# Minibinder variants against a Bacilli alpha/beta hydrolase

The target is an alpha/beta hydrolase from Bacilli.

Target sequence: MKRHVLFIHSAGPQGLHQGSSSLFAYLQSALGPDHDLRKPELPNPENPEYELWKIKLEQELQMLKGDVILIGHSLGGSVLLKYLSEEGCNLEISGFFSIAAPYWGINEDWQRDDFILSENFSTKLPLIPKMYLYHSRHENIVPFAHLEHYIQKLPESNIRVIEGDSHLFQNGLPEFVKDIKNFTSTSSG

Starting binder: MPDLIALIAKVPGDPSEPPEEPVLVRDDDGRLFAITWTRDGRYADYYIEDLSSDSRRRYRLRVLIV

Predicted complex (target, then binder):
């Protein structure tokens, strides 16, 4: 049985070399046929609304059974955390991988009421045995301080600080692929 | 009005890295557009000129890029 991997993309256009498209292609080429890797098209990605993304995410999860691995890139990471903390999940979430996710509400520049997590969101999350957070130290789109806030809220997560300034990881993210492959190779199924 | 969202999805490249020269793109109807953009924090501002119309219509689209 193939492992379900659901990838929630960033905001903005998702064409060639845009948004999450290169990172997803990199992951797709790196994962073998044992993975059912999907990247749903989230609605209105250029001007996203959480409620519409929530509805689409619910639909995608309802089509799956058993275990799922959840991956969020940038806004997709924020949306997944908000969704899981507020709605829960009937599936077993075997792993969660968050790449360059903004912490909405961190300051005046990041005020979107519909993306803000509650102060105690981490206590509302379902059981997720393995959580990984990735962030480039010097990127200029989502400043590194956002990861620092996530670290405070998710102290049990595996933290991967990436040297450099990439937000889109258009040339790949080898540590991410290594972590997901190592995770899946140790699982008895 | 052209489908601006579909059009900017055809522009290859990182929205956070503005082009030095306009990028030429054809839509599904074969109309030719010149597209450039600037970055404004977590947004990109696209500037789109329809080169196929006599009026040379211009459009602006602001998108979130996080």
């Amino acid at each position: 049985m193939k492992r379900h991997v659901l990838f929630i993309h960033s905001a903005g256009p998702q064409g060639l070399h845009q948004g999450s498209s290169s990172l997803f292609a990199y992951l797709q080429s790196a994962l073998g046929p044992d993975h059912d890797l999907r990247k749903p098209e989230l609605p209105n990605p250029e001007n996203p609304e959480y409620e519409l993304w929530k509805i689409k995410l619910e639909q995608e999860l309802q089509m799956l059974k058993g275990d799922v691995i959840l991956i969020g890139h940038s806004l997709g990471g924020s949306v997944l955390l908000k969704y899981l903390s507020e709605e829960g999940c009937n599936l077993e979430i075997s792993g969660f991988f968050s790449i360059a996710a903004p912490y909405w509400g961190i300051n005046e520049d990041w005020q979107r009421d519909d993306f803000i997590l509650s102060e105690n969101f981490s206590t509302k999350l379902p059981l997720i045995p393995k959580m990984y957070l990735y962030h480039s130290r010097h990127e200029n789109i989502v400043p590194f301080a956002h990861l620092e806030h996530y670290i405070q809220k998710l102290p049990e997560s595996n933290i991967r600080v990436i040297e450099g300034d990439s937000h889109l990881f258009q040339n790949g993210l080898p540590e991410f692929v290594k972590d997901i492959k190592n995770f899946t190779s140790t699982s008895s199924g | 009005m052209p489908d601006l969202i579909a059009l900017i999805a055809k522009v290859p490249g990182d929205p956070s890295e503005p082009p030095e020269e306009p990028v030429l793109v054809r839509d599904d109807d074969g109309r030719l557009f010149a597209i450039t953009w600037t970055r404004d924090g977590r947004y990109a501002d696209y500037y789109i000129e329809d080169l196929s119309s006599d009026s040379r219509r211009r459009y602006r689209l602001r998108v979130l890029i996080v």

No experiment stands behind the structures or binding outcomes described here; both are computed predictions.

## Strand 2 and the loop after helix 1

Round 1 makes the substitution R39->Y on the binder's strand 2. The arginine lies against target loop residues N140 and I141 and hydrogen-bonds to the N140 backbone. Set against the parent sequence, meaning the best design so far, the variant is predicted to be a far weaker binder. It has no reliable docked position, so I can only infer that a rigid ring fits poorly where the flexible arginine reaches the loop.

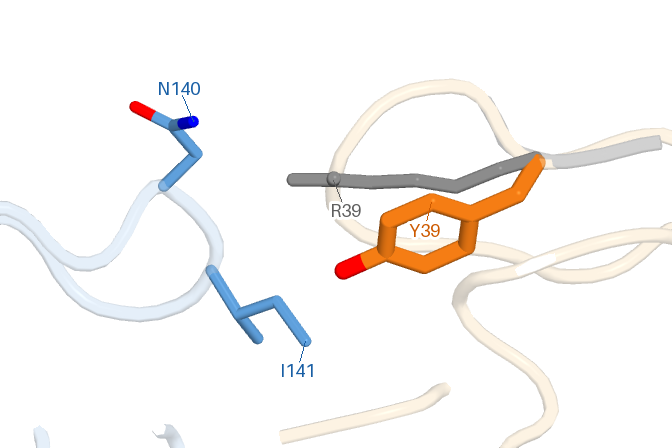
R39->Y laid onto the parent's pose, with the old side chain in gray, the new one in orange, and target N140 and I141 in blue. Here and below, any dashes link polar atoms that lie close in one sampled model; a bond that most other predictions lack is treated as absent in the text.

Round 2 tries R39->W, replacing the same arginine beside target N140 and I141. The expected effect on affinity is severely detrimental. Again the binder cannot be placed with confidence, and the shared result suggests that this spot cannot accommodate aromatic bulk.

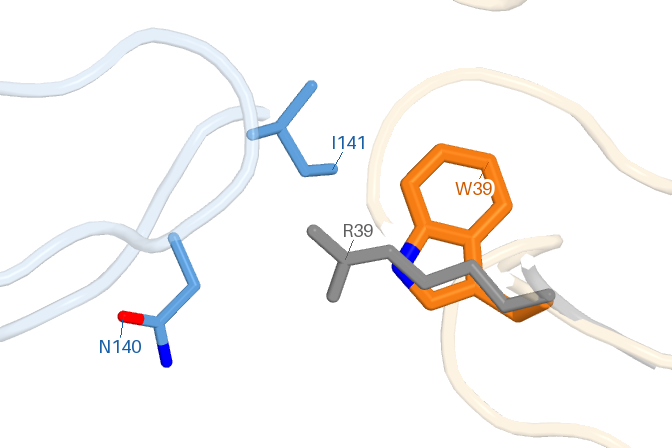
R39->W laid onto the parent's pose, beside target N140 and I141.

Round 3 takes R39->I, exchanging the hydrogen-bond donor at target N140 for a branched aliphatic side chain. My read of the prediction is that there is probably no real difference, and R39 stays. The isoleucine makes no consistent contact, and binder I8 loses its packing with target P13. The arginine's contacts therefore look dispensable, which suggests that the aromatics actively get in the way.

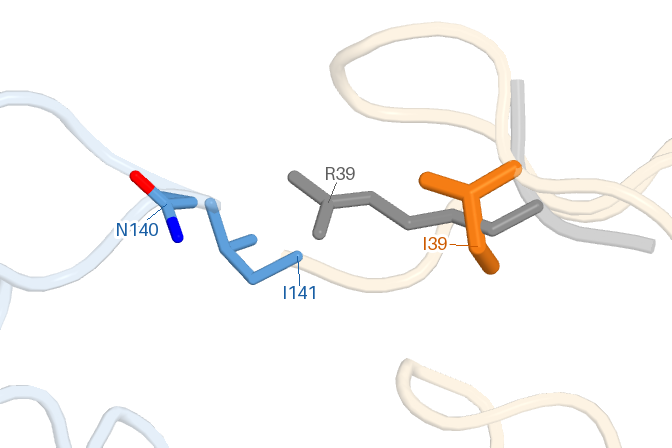
R39->I, shown with target N140 and I141.

Round 4 combines D14->Y/R39->Y. Binder D14, in the loop after helix 1, rests on target L168, while R39 meets target N140 and I141. Modelled target engagement is greatly reduced, and no trustworthy arrangement of the complex emerges. R39->Y does comparable damage alone, so the effect of a tyrosine at 14 remains unknown.

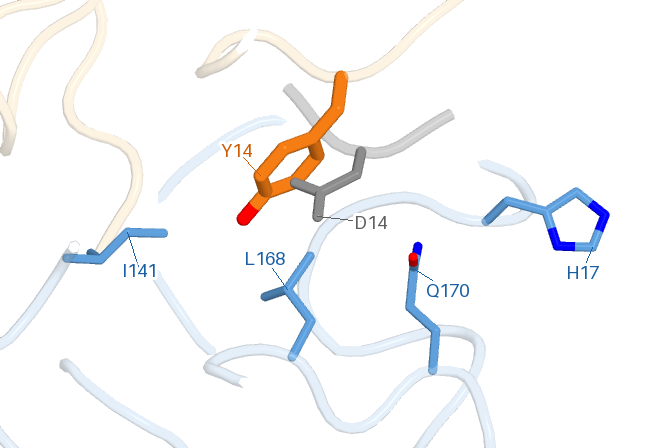
D14->Y among target H17, I141, L168 and Q170.

## Helix 1, its following loop and the C-terminus

Round 5 makes V11->L in binder helix 1, where the valine's backbone hydrogen-bonds to target Q18. Binding is expected to hold, and the parent sequence is retained. Leucine keeps that bond, although binder I8 slips off target P13. A main-chain contact plausibly cares little about the difference between two aliphatic side chains.

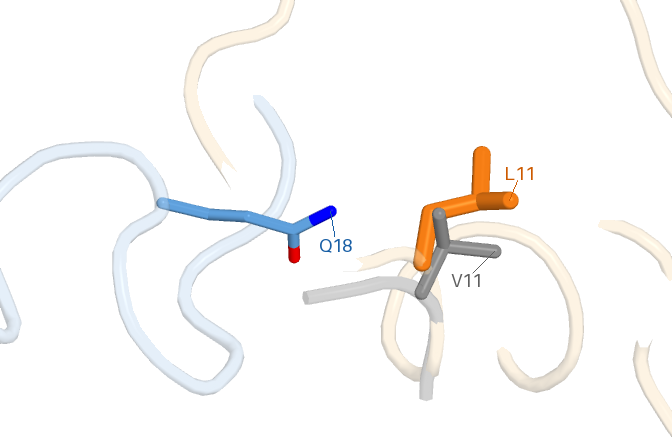
V11->L next to target Q18.

Round 6 changes the binder's C-terminal residue, V66->I. The valine nestles among target W104, W110 and V142, and its backbone hydrogen-bonds to target S74 and the backbone of target A11. The variant is a weaker predicted binder than the parent sequence. Its placement is too uncertain to read contacts from, but I suspect a snug pocket in which even one extra carbon disturbs the backbone bonds.

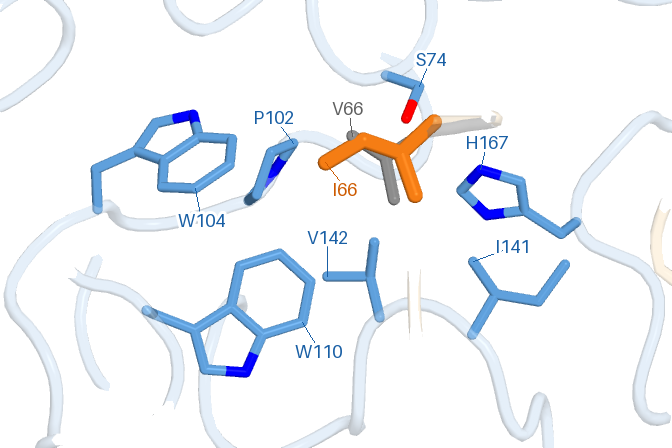
V66->I surrounded by target S74, P102, W104, W110, I141, V142 and H167.

Round 7 tries V11->N at the helix position whose backbone bonds to target Q18. The computed effect on affinity is beneficial, and N11 enters the parent sequence. The Q18 bond persists; elsewhere, binder R39 adds a hydrogen bond to target N140, and binder D14 leaves target L168. The unchanged local contact does not explain the gain, which may reflect a small shift in how the binder sits.

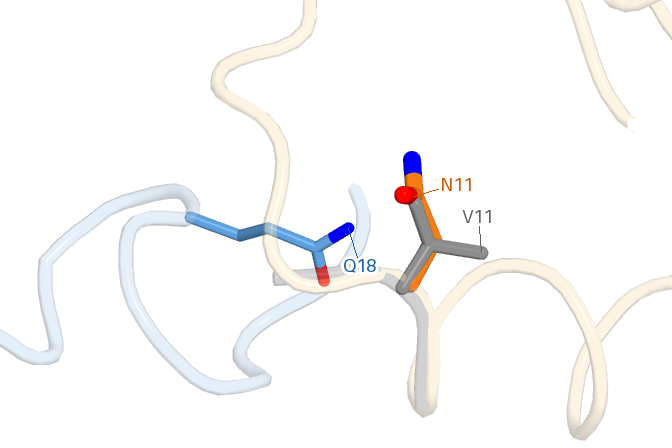
V11->N next to target Q18.

Round 8 puts S16->D into the loop after the helix, where the serine lies against target I141. I read the prediction as a probable loss in affinity, so S16 stays. The aspartate touches both I141 and L168 of the target, but binder R39 gives up its added bond to target N140. A carboxylate is costly to strip of water beside two hydrophobic side chains, and that may outweigh the extra packing.

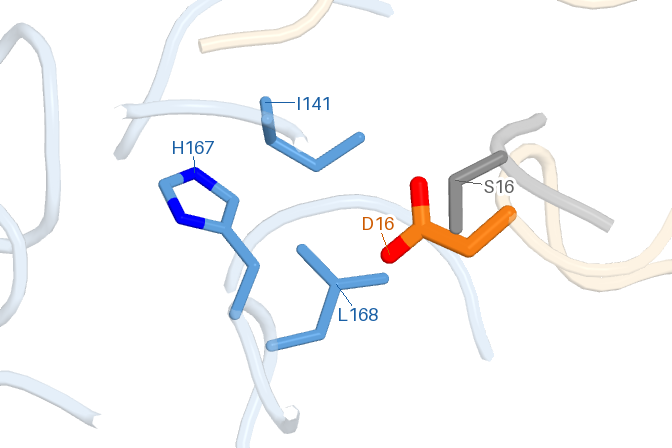
S16->D with target I141, H167 and L168.

Round 9 makes A9->F in helix 1, where the alanine only grazes target P13, G15 and Q18. Predicted engagement is comparable to that of the parent sequence, and the substitution is not kept. The ring settles against target P13 and P45. Aromatic rings often pair well with prolines, but here the added contact apparently brings no net benefit.

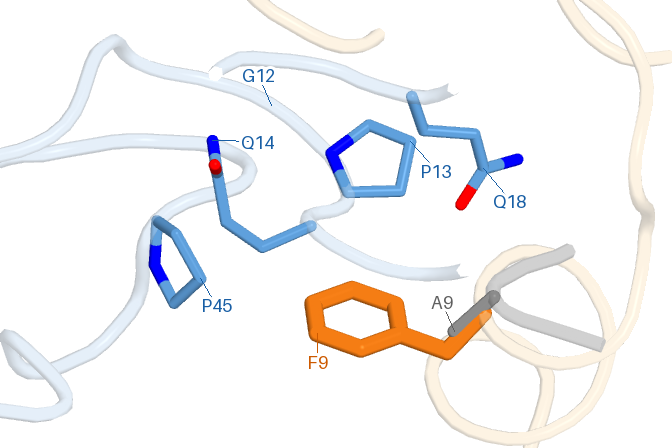
A9->F near target G12, P13, Q14, Q18 and P45.

Round 10 tries I5->A, earlier in the helix, where the isoleucine leans on target E46. Binding is expected to rise, and A5 joins N11 in the parent sequence. Alanine still contacts E46. My inference is that a methyl group suffices here, while a larger hydrophobe crowds the glutamate or screens it from water.

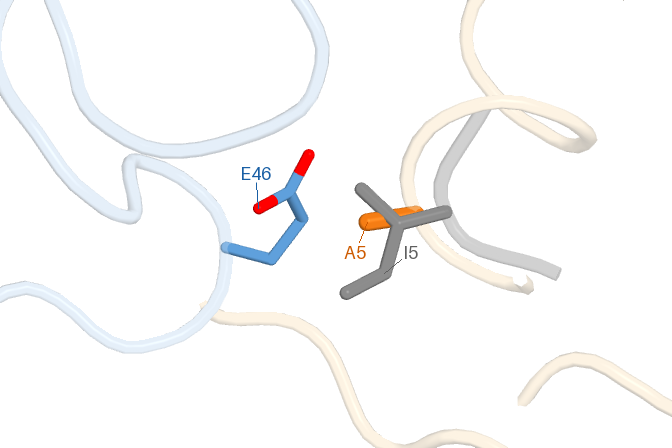
I5->A beside target E46.

## The helix face and strands 2 and 4

Round 11 pairs I8->V/R39->E. Binder I8, in helix 1, sits on target P13 and bonds through its backbone to target Q18; R39 packs with and hydrogen-bonds to target N140. This variant is modelled as a weaker binder and is set aside. V8 preserves both contacts, whereas E39 loses N140 and merely brushes target I141. Binder G13 and P15 lose their respective contacts with target Q18 and P13, while binder V66 gains target I141. Glutamate cannot donate arginine's hydrogen bonds, but isoleucine is tolerated without them, so I cannot assign the loss to either substitution.

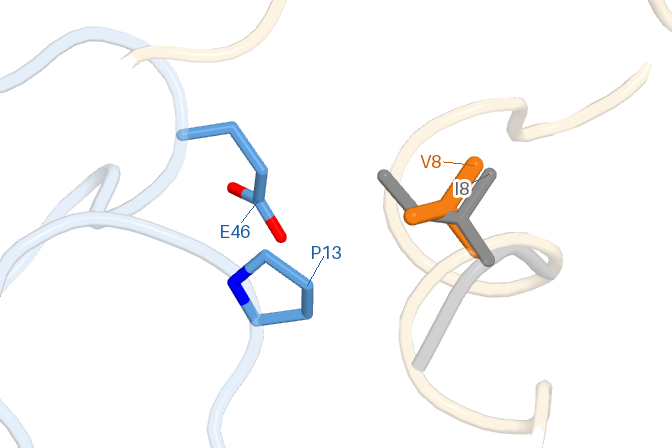
I8->V with target P13 and E46.

Round 12 makes I65->V just beyond strand 4, where the isoleucine has only glancing contact with target A11, I141 and H167. The predicted effect on affinity is detrimental, and I65 stays. Valine still skims A11 and I141 but no longer reaches H167. Binder G13 loses its bond to target Q18, and binder R39 loses its packing with target N140 and its bond to that backbone. Despite its light contacts, I65 may help set the binder's angle.

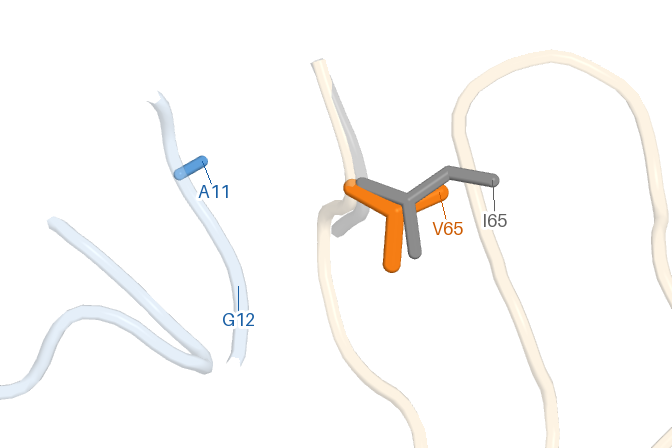
I65->V beside target A11 and G12.

Round 13 combines A9->Q/R62->V. Binder A9 sits at the fringe of target P13, G15 and Q18, and R62, on strand 4, scarcely reaches target E46. The prediction suggests to me no real difference, and neither substitution is carried forward. Q9 rests on target P13, V62 remains marginal to E46, and binder A5 loses its E46 contact. Both positions seem tolerant, although opposing effects could be cancelling.

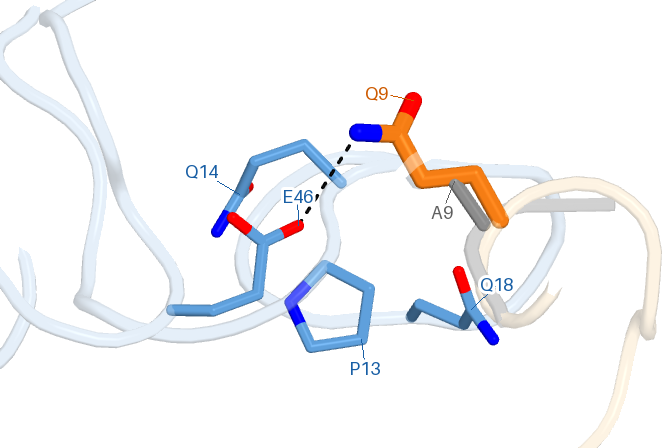
A9->Q near target P13, Q14, Q18 and E46.

Round 14 tries L64->M on strand 4. The leucine fits against target A11, P48 and W104, and its backbone pairs with those of target G12 and E46. Computed engagement is about level with the parent sequence, which keeps L64. Methionine reproduces all these contacts, though binder R42 stops packing against target D109. A flexible hydrophobe of similar size can apparently fill the same space.

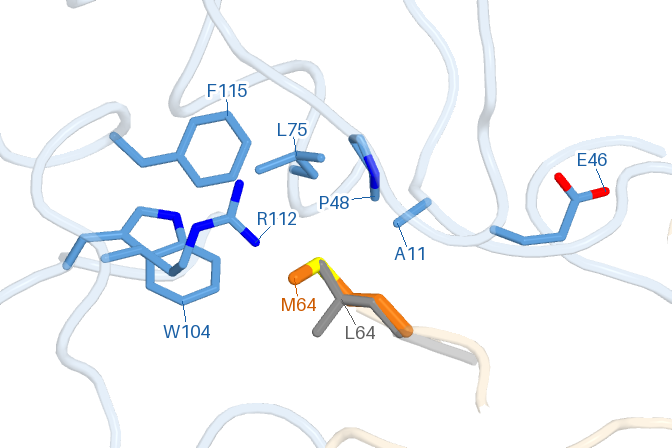
L64->M among target A11, E46, P48, L75, W104, R112 and F115.

Round 15 alters adjacent strand residues with V63->H/L64->V. Binder V63 lies against target E46, and L64 supplies the backbone pairing and hydrophobic contacts just described. Binding is expected to fall sharply, and the pair is dropped. No dependable bound structure emerges. Valine may be too short to reach leucine's partners, or histidine may fit badly; this round alone cannot separate the two.

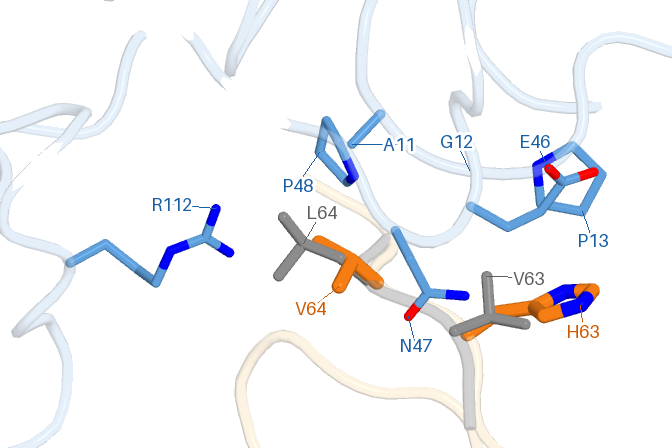
V63->H/L64->V with target A11, G12, P13, E46, N47, P48 and R112.

Round 16 makes V63->H alone, replacing the valine beside target E46. Against the parent sequence, it is a far weaker predicted binder, so V63 stays. Histidine still touches E46, while binder A5 loses that residue and binder V66 picks up target I141. These modest changes hardly explain so large a drop, though histidine may support the strand less well than a beta-branched valine. It is enough to account for the previous round's loss, leaving L64->V unresolved.

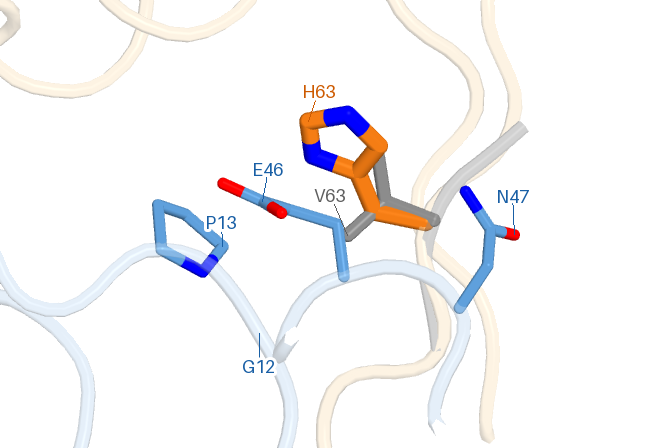
V63->H near target G12, P13, E46 and N47.

## The helix-loop junction at target L16 and Q18

Round 17 makes A9->T/N11->V, the latter restoring the starting residue. Binder A9 lightly touches target P13, G15 and Q18, and the N11 backbone bonds to Q18. I read the prediction as a probable gain in affinity, and both substitutions enter the parent sequence. T9 stays peripheral, now also grazing target E46, and V11 keeps the Q18 bond. Binder P12 now packs with target L16, binder G13 trades its Q18 bond for one to the L16 backbone, and binder D14 regains target L168. A better-seated loop could explain the gain, but neither substitution earns the credit alone. Since asparagine is favored in round 7, the preference at 11 may depend on context.

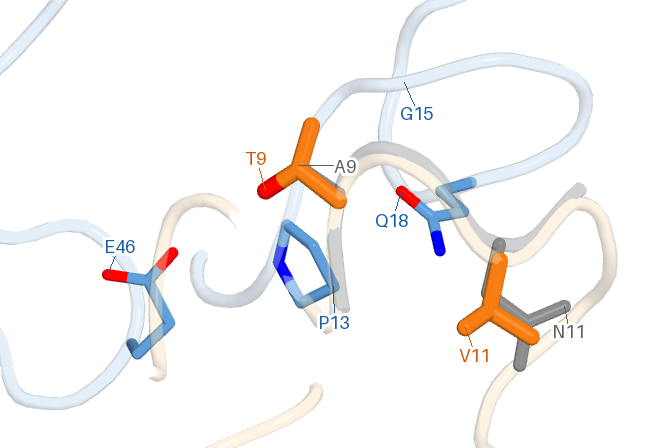
A9->T/N11->V with target P13, G15, Q18 and E46.

Round 18 makes P12->G at the start of the binder's loop, where the proline rests on target L16. Binding is expected to rise, and the substitution is kept. The backbones of binder G12 and G13 now hydrogen-bond to target Q18, while binder V11 releases it. Glycine has the amide hydrogen that proline lacks and allows more backbone angles, which probably lets the loop fit around the glutamine.

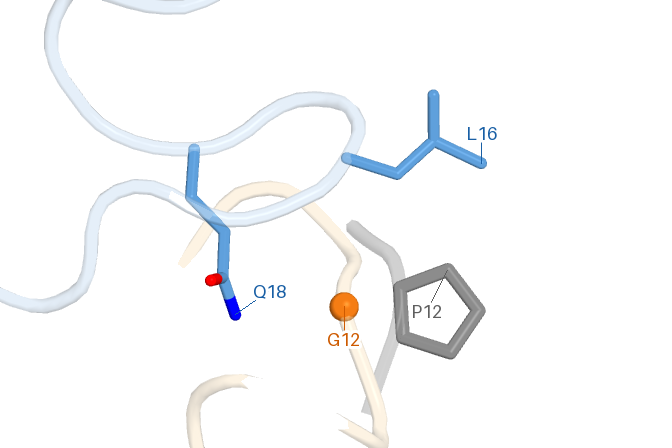
P12->G beside target L16 and Q18.

## What the target wants from a binder

The best design overall differs from the start by I5->A/A9->T/P12->G, with valine back at position 11. It is predicted to bind far better than the starting design, and its interface is modelled with confidence.

Final binder: MPDLAALITKVGGDPSEPPEEPVLVRDDDGRLFAITWTRDGRYADYYIEDLSSDSRRRYRLRVLIV

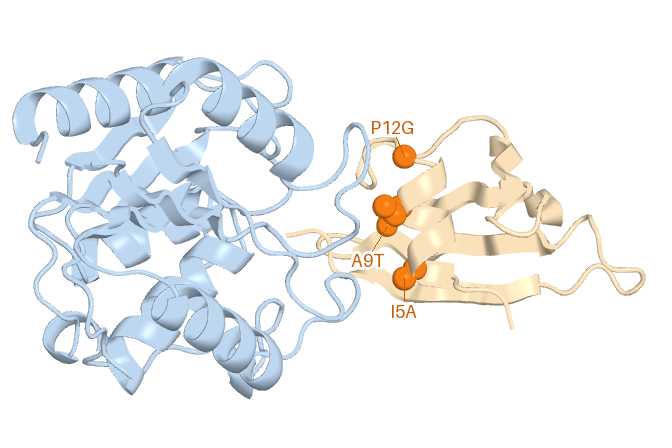
The whole final complex, with the target in pale blue, the binder in pale orange and the side chains that differ from the start as orange spheres.

This site is built almost entirely of loops, and the predictions favor a binder whose C-terminal stretch pairs with the target's backbone while presenting closely sized hydrophobes. Binder position 64 bonds to target G12 and E46 and takes leucine or methionine against target A11, P48 and W104. Binder V66 bonds through its backbone to target A11, S74 and L75 and fits among target W104, W110 and V142. Valine is preferred to histidine at 63, isoleucine to valine at 65, and valine to isoleucine at 66, so even conservative changes deserve caution here.

Along the binder's helix and loop, the predictions favor a small residue at 5 beside target E46, and glycine at 12, where the loop offers its backbone to target Q18 and L16. Binder I8 supplies packing with target P13, while larger side chains at 9 add contact without evident benefit. At binder position 16, serine is preferred to aspartate next to target I141.

Binder R39 and R42 reach the backbones of target N140 and D109, respectively. R42 is untested, and R39 can give way to isoleucine with little predicted change. The choices that the predictions most strongly disfavor are a large aromatic at 39 and histidine at 63.